Biochemist: The target is a bacterial virulence factor domain-containing protein.

Target sequence: MQEFLARISQRRAASRSGRLRGSGILTRYQILYWKTVPAQVKVFPESGRPLTRLMPDRFQAEIDRMAMEQGLAGTDDYLNQWQWTAKLERSGNPAQVLEALIQELEAEWNSRSSE

Starting nanobody: QVQLQESGGGLVQAGGSLRLSCAASERSDRVKFTGWFRQGPGKEREFAAAIRLSDGSTYYADSVKGRFTISRDNDKNTVYLQMNSLKPDDTAVYYCAAMQLPYPELVRFSQFYDYWGQGTQVTVSS

This is the structural model for those sequences.
Amino acid sequence: MQEFLARISQRRAASRSGRLRGSGILTRYQILYWKTVPAQVKVFPESGRPLTRLMPDRFQAEIDRMAMEQGLAGTDDYLNQWQWTAKLERSGNPAQVLEALIQELEAEWNSRSSE
Amino acid sequence: QVQLQESGGGLVQAGGSLRLSCAASERSDRVKFTGWFRQGPGKEREFAAAIRLSDGSTYYADSVKGRFTISRDNDKNTVYLQMNSLKPDDTAVYYCAAMQLPYPELVRFSQFYDYWGQGTQVTVSS
């Protein structure tokens, strides 16, 4: 788990530096994972409350499927798999960042299922 | 965006009762649970109770089971916490909060709640 979150943070930081040509606005964000499955995105405007969005329903279904298949449902091991990434940054206003993250996480997930 | 307002706090003698209310500014189909957390003097915020808004399923911390009852009135967008047999240890600021994640096993962890009220003080004297 820690290695996965560290790799996500490193990959996101590298991708961010290659894409910092836009508006010049940086928005902080976090992603909630259960194991390696993204569940929720949270973005932090410079002022005001965080914006949150659940990943589409198929991600909930995958978490449920994996938890049942691995015998984790109702155990401390299941609960321990819920982790937020460190706070990360990317260019764009909060709404743009939120939408872009969801789309990218879906695309990344779809490419994983084809391997 | 949903706003939450607690009411019903106050001063009560040990053994007494209070009913807290948590009114939401609007109905939101994205909110799956409303929960109550409390923070006593010098303590960390802790879970007390939660209710699933879709079916009324309830969840309680062991410290309040049998004494507290959480309920809902979906028509009024309001959740209630009936607190009976109050003890001095129940003295705290009580916060209501709303969670969008659909997983009941997460209701006891404050990090998964998206919207929070301002809190209402409950003081239980000996």

Structural biologist: All structures and outcomes here are computed predictions, not laboratory measurements.

Biochemist: What do P102L and E105F do together in the binder's CDR3 loop?

Structural biologist: They are predicted to weaken binding. Originally, P102 rests against target Q60 and E105 against target Y78. The mutant cannot be placed reliably, and neither mutation can be blamed individually.

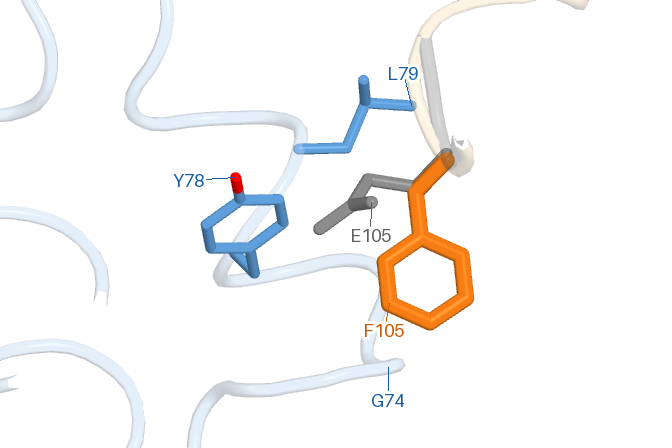
E105F near target Y78 and L79, with the old side chain gray, the new one orange and target residues blue. Only one of the repeated predictions is pictured each time, with dashes for its possible hydrogen bonds; some don't hold up in repeat predictions, and the text doesn't count them.

Biochemist: What about P102F with L106F?

Structural biologist: Predicted binding is weaker than for the starting design. Aromatic rings replace the proline against target Q60 and the leucine against target W82. Either may be too bulky, but the new arrangement is uncertain.

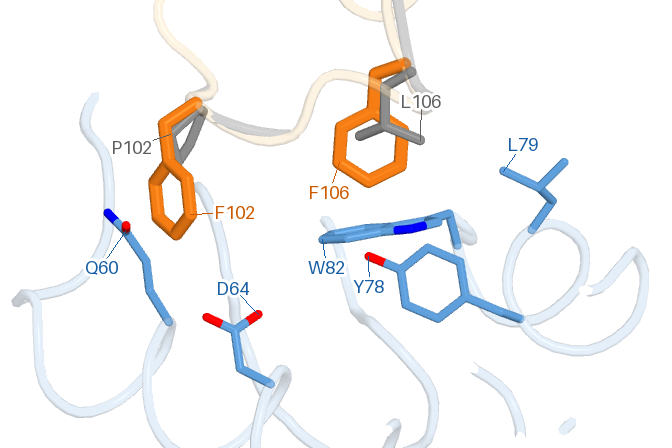
P102F and L106F overlaid on the earlier pose, near target Q60 and W82.

Biochemist: And Y103L, also in CDR3?

Structural biologist: It is predicted to be harmful. Tyrosine lies against target Q60 and W82, whereas the leucine design has no dependable pose. Losing either the ring or its hydroxyl could matter.

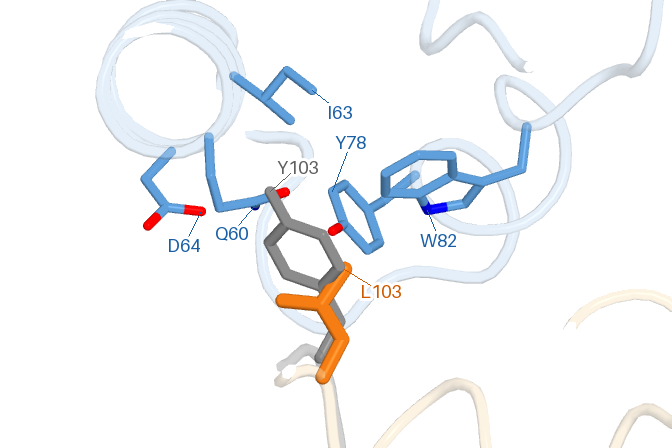
Y103L beside target Q60 and W82.

Biochemist: How does L106W fare?

Structural biologist: It is predicted to weaken binding. Leucine sits against target W82, and the much larger tryptophan may not fit there, although its contacts are unresolved.

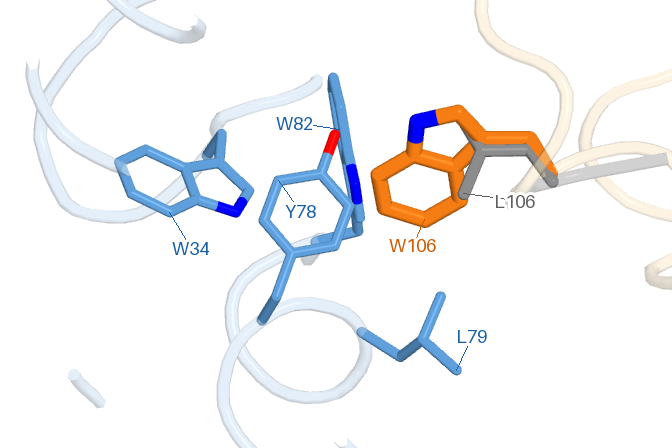
L106W overlaid on the earlier pose, near target L79 and W82.

Biochemist: Further along CDR3, what does F112L do?

Structural biologist: Predicted binding weakens. Phenylalanine covers a hydrophobic patch formed by target L32 and W82. Leucine is also hydrophobic but yields no clear pose, suggesting that the ring's size or flat face matters.

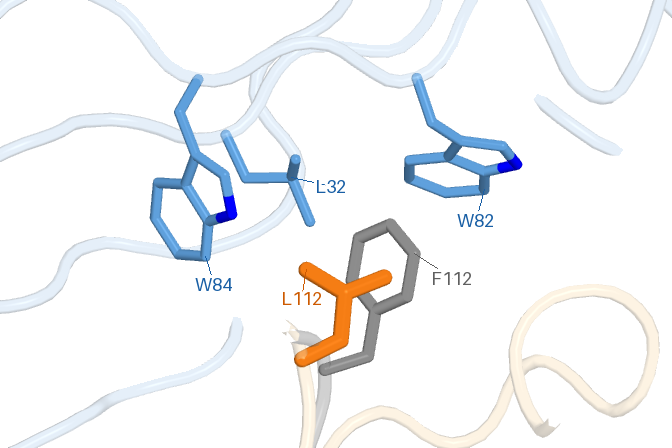
F112L near target L32, W82 and W84.

Biochemist: What happens with Y103F?

Structural biologist: This mutation is predicted to be harmful. The ring that meets target Q60 and W82 remains, yet the binder's placement becomes uncertain. That points to a role for the hydroxyl, although the starting model shows no hydrogen bond from it to the target.

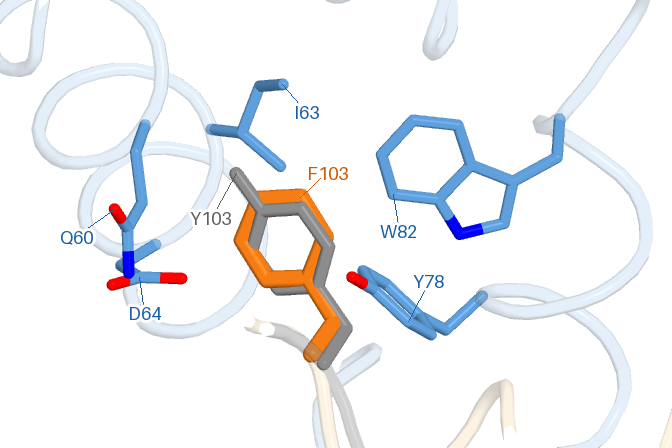
Y103F near target Q60, D64 and W82.

Biochemist: And L101Y?

Structural biologist: Predicted binding is weaker, so the starting nanobody remains the best design so far. Its CDR3 leucine nestles among target L32, Q40 and L54. Tyrosine may be too long or polar for that space, but no reliable pose confirms this.

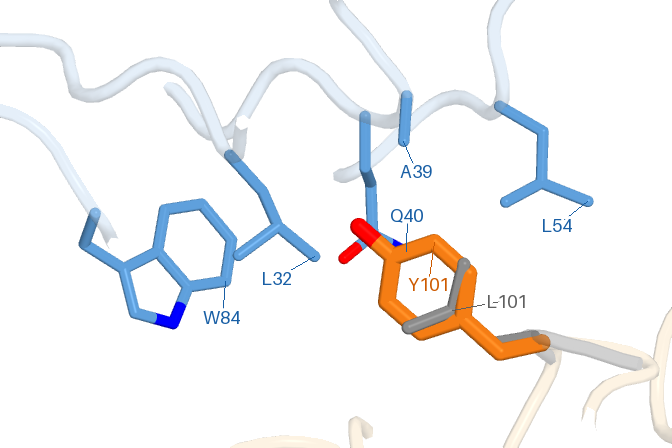
L101Y overlaid on the earlier pose, among target L32, Q40 and L54.

Biochemist: What about R30S in CDR1 with Q100L in CDR3?

Structural biologist: Together they are predicted to strengthen binding, and both carry forward. R30 sits near target R53, another positive charge, while serine makes no consistent contact. Q100L trades a hydrogen bond to target T52 for packing against T52 and L54, and binder D114 gains a hydrogen bond to target Q40. Reduced repulsion and added packing may both help, but their effects cannot be separated.

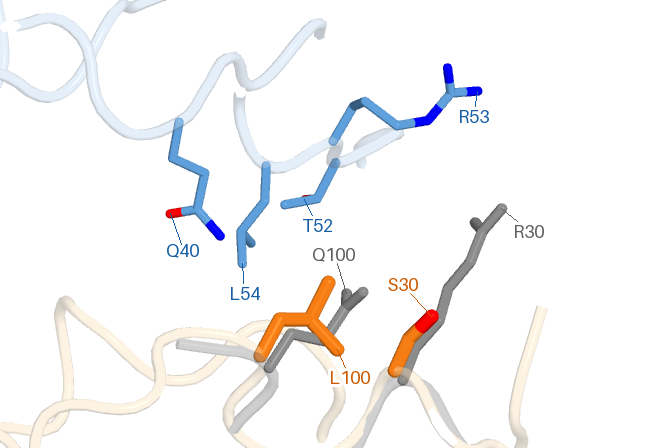
Q100L and R30S with target Q40, T52, R53 and L54.

Biochemist: On that background, how do P102S and E105D fare?

Structural biologist: Predicted binding is much weaker. In the best design so far, P102 touches target Q60, and E105 touches Y78 and L79. The mutant has no trustworthy pose. Serine may loosen the loop, or the shorter aspartate may fail to reach.

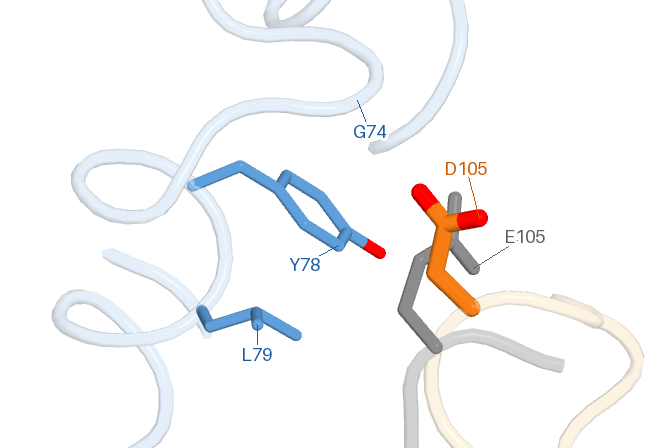
E105D near target G74, Y78 and L79.

Biochemist: And E105P alone?

Structural biologist: It is predicted to be very harmful. Proline probably cannot match glutamate's reach toward target Y78 and L79, and it constrains the backbone. Where the binder then sits is unclear.

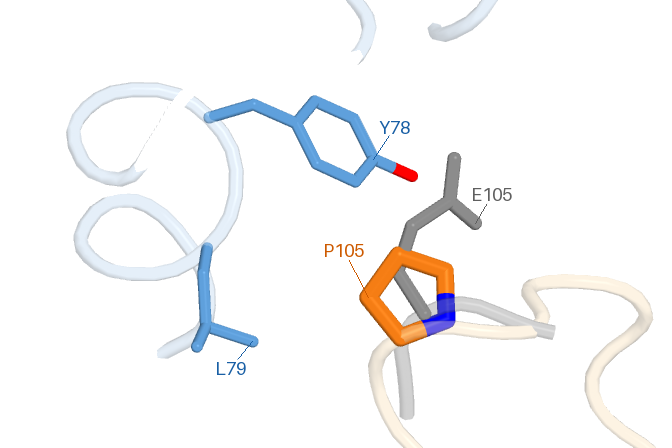
E105P beside target Y78 and L79.

Biochemist: What does Y113R do in CDR3?

Structural biologist: It is predicted to weaken binding greatly, leaving no reliable pose. Tyrosine only grazes target K42, so that contact hardly explains the loss. Arginine might repel the lysine, or tyrosine might support the loop's shape.

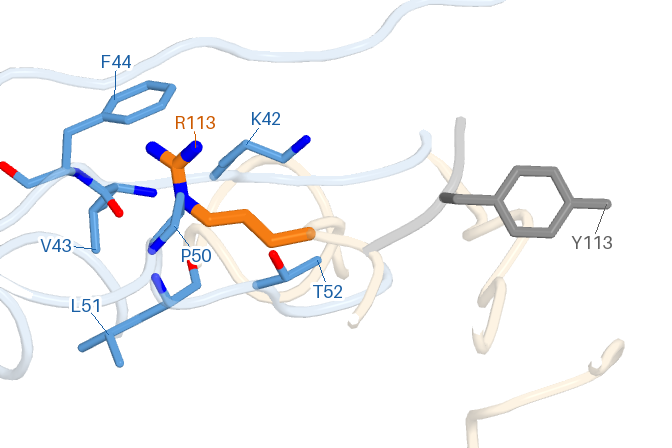
Y113R overlaid on the earlier pose, near target K42 and P50.

Biochemist: How about Y103N?

Structural biologist: Predicted binding is stronger, making this the best design so far. Asparagine keeps the contact with target W82 and hydrogen-bonds to Q60, where tyrosine only packs. Binder E105 also gains a hydrogen bond to target Y78. Given the leucine and phenylalanine results, a polar group seems more useful here than a ring.

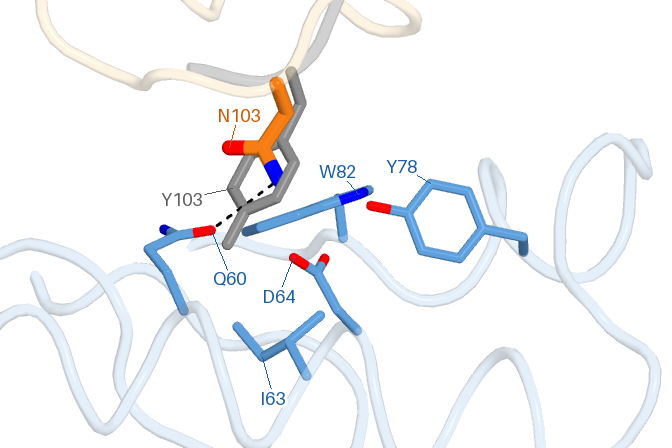
Y103N among target Q60, Y78 and W82.

Biochemist: What about D114R, near the end of CDR3?

Structural biologist: Predicted binding is far weaker. Aspartate hydrogen-bonds to target Q40 and rests on T52, while arginine's contacts cannot be assigned. A long, positive side chain probably suits this spot poorly, with target K42 nearby.

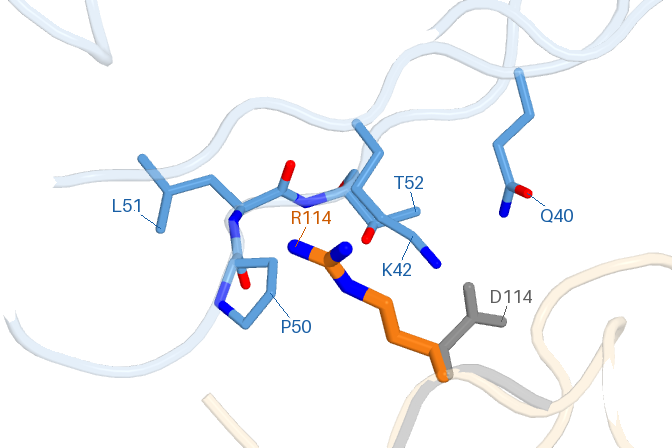
D114R overlaid on the earlier pose, near target Q40, K42 and T52.

Biochemist: And next door, Y115N?

Structural biologist: It is predicted to be helpful and is kept. Tyrosine leans on target R49, which asparagine only brushes. Elsewhere, binder D114 gains a salt bridge to target K42, and the binder's framework Q1 meets target L51. The benefit may be indirect, with the smaller residue letting the nanobody settle differently.

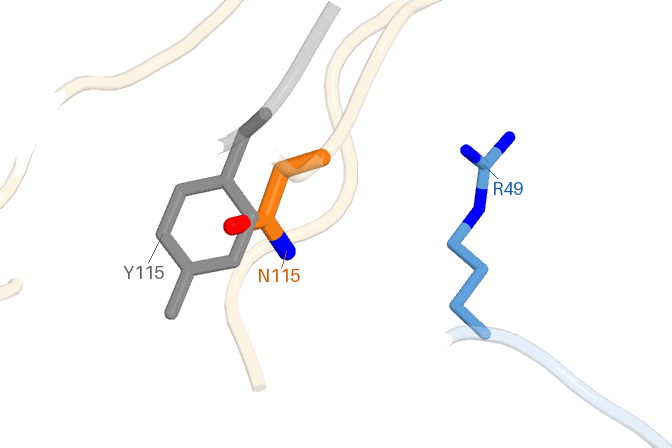
Y115N beside target R49.

Biochemist: What does N115D do from there?

Structural biologist: It is predicted to weaken binding, so asparagine stays. A negative charge might seem suited to target R49, but both residues merely skim it and no salt bridge appears. The contacts do not explain the difference.

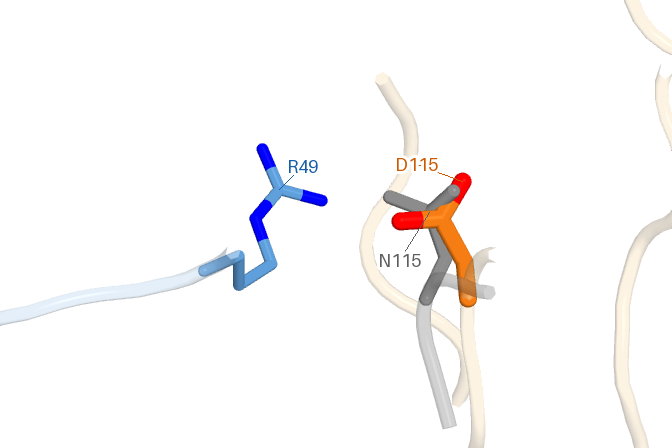
N115D beside target R49.

Biochemist: How does P102I fare?

Structural biologist: Predicted binding is much weaker. Isoleucine touches target Q60 as proline does, but binder L100 loses its packing against target T52. Proline may therefore hold the loop in a shape that positions its neighbours.

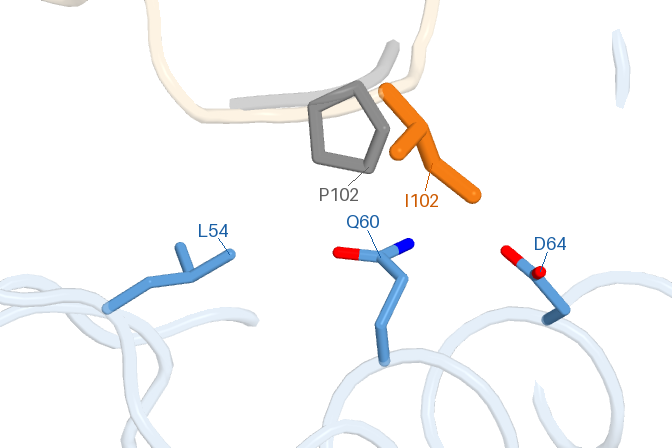
P102I near target L54, Q60 and D64.

Biochemist: What about N103R?

Structural biologist: It is predicted to strengthen binding and carries forward. In the design it is made from, N103 hydrogen-bonds to target Y78, rather than its earlier partner Q60. Arginine also bonds to Y78, adds hydrogen bonds to Q60's side chain and backbone, lies against W82 and forms a salt bridge with target D64. Its long stem and charged tip appear to suit this mix of aromatic, polar and acidic residues.

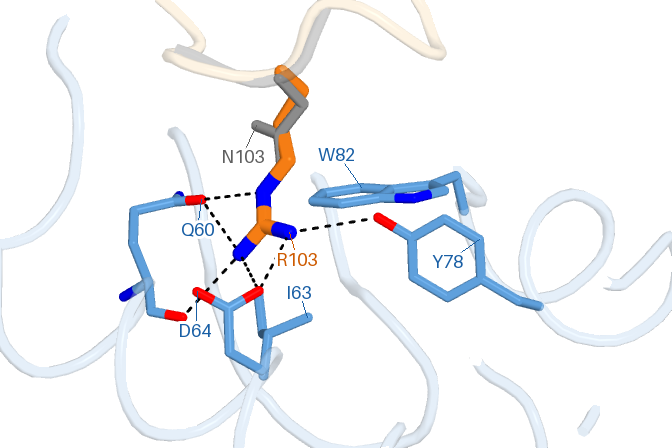
N103R among target Q60, D64, Y78 and W82.

Biochemist: And E105Y?

Structural biologist: It is predicted to be very harmful. Glutamate hydrogen-bonds to target Y78 and lies along Y78 and L79, whereas tyrosine gives no dependable placement. A rigid ring may be unable to reproduce that fit.

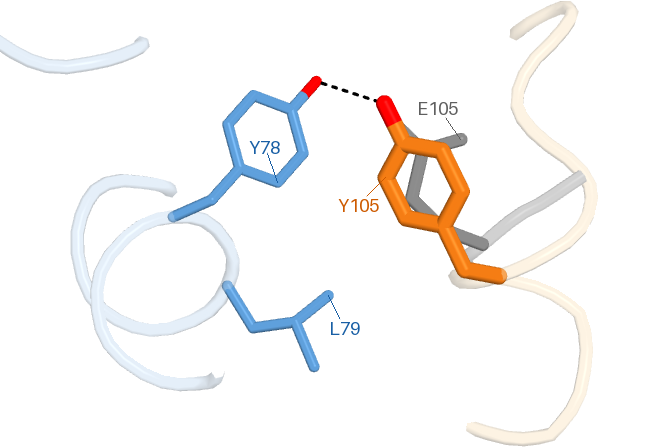
E105Y beside target Y78 and L79.

Biochemist: Which design is best overall?

Structural biologist: The one carrying R30S, Q100L, Y103R and Y115N. Its predicted binding is much stronger than the starting nanobody's, and its interface is modelled with confidence.

Final sequence: QVQLQESGGGLVQAGGSLRLSCAASERSDSVKFTGWFRQGPGKEREFAAAIRLSDGSTYYADSVKGRFTISRDNDKNTVYLQMNSLKPDDTAVYYCAAMLLPRPELVRFSQFYDNWGQGTQVTVSS

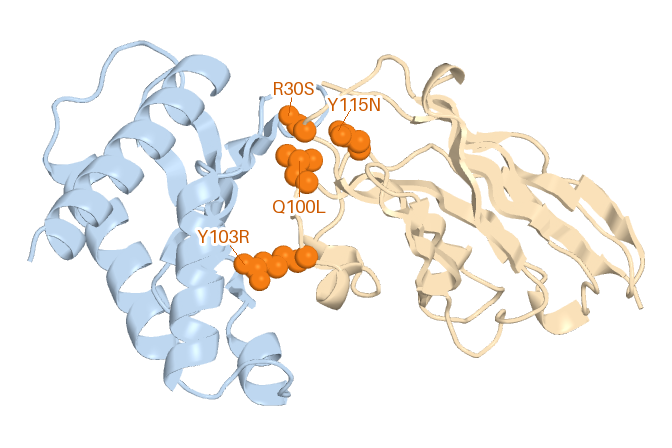
The final complex, with the target pale blue, the binder pale orange and side chains that differ from the start as orange spheres.

Biochemist: So what does this target want from a binder?

Structural biologist: The predictions favor a CDR3 that combines closely fitted hydrophobic residues with well-placed charges. Binder L101 and F112 cover target L32 and W82, and binder L106 adds to the packing on W82. Leucine at 100, against target T52 and R53, is favored together with serine at 30, though only as a pair.

At binder position 103, the predictions favor hydrogen bonding, best of all from an arginine that reaches target D64. They also favor glutamate at 105 against target Y78 and L79, and aspartate at 114 facing target Q40 and K42. Proline at 102 and asparagine at 115 may help mainly by positioning other residues.

They argue against larger aromatics at 101 or 106, leucine at 112, a purely hydrophobic residue at 103, arginine at 113 or 114, aspartate at 115, and replacing P102 or E105.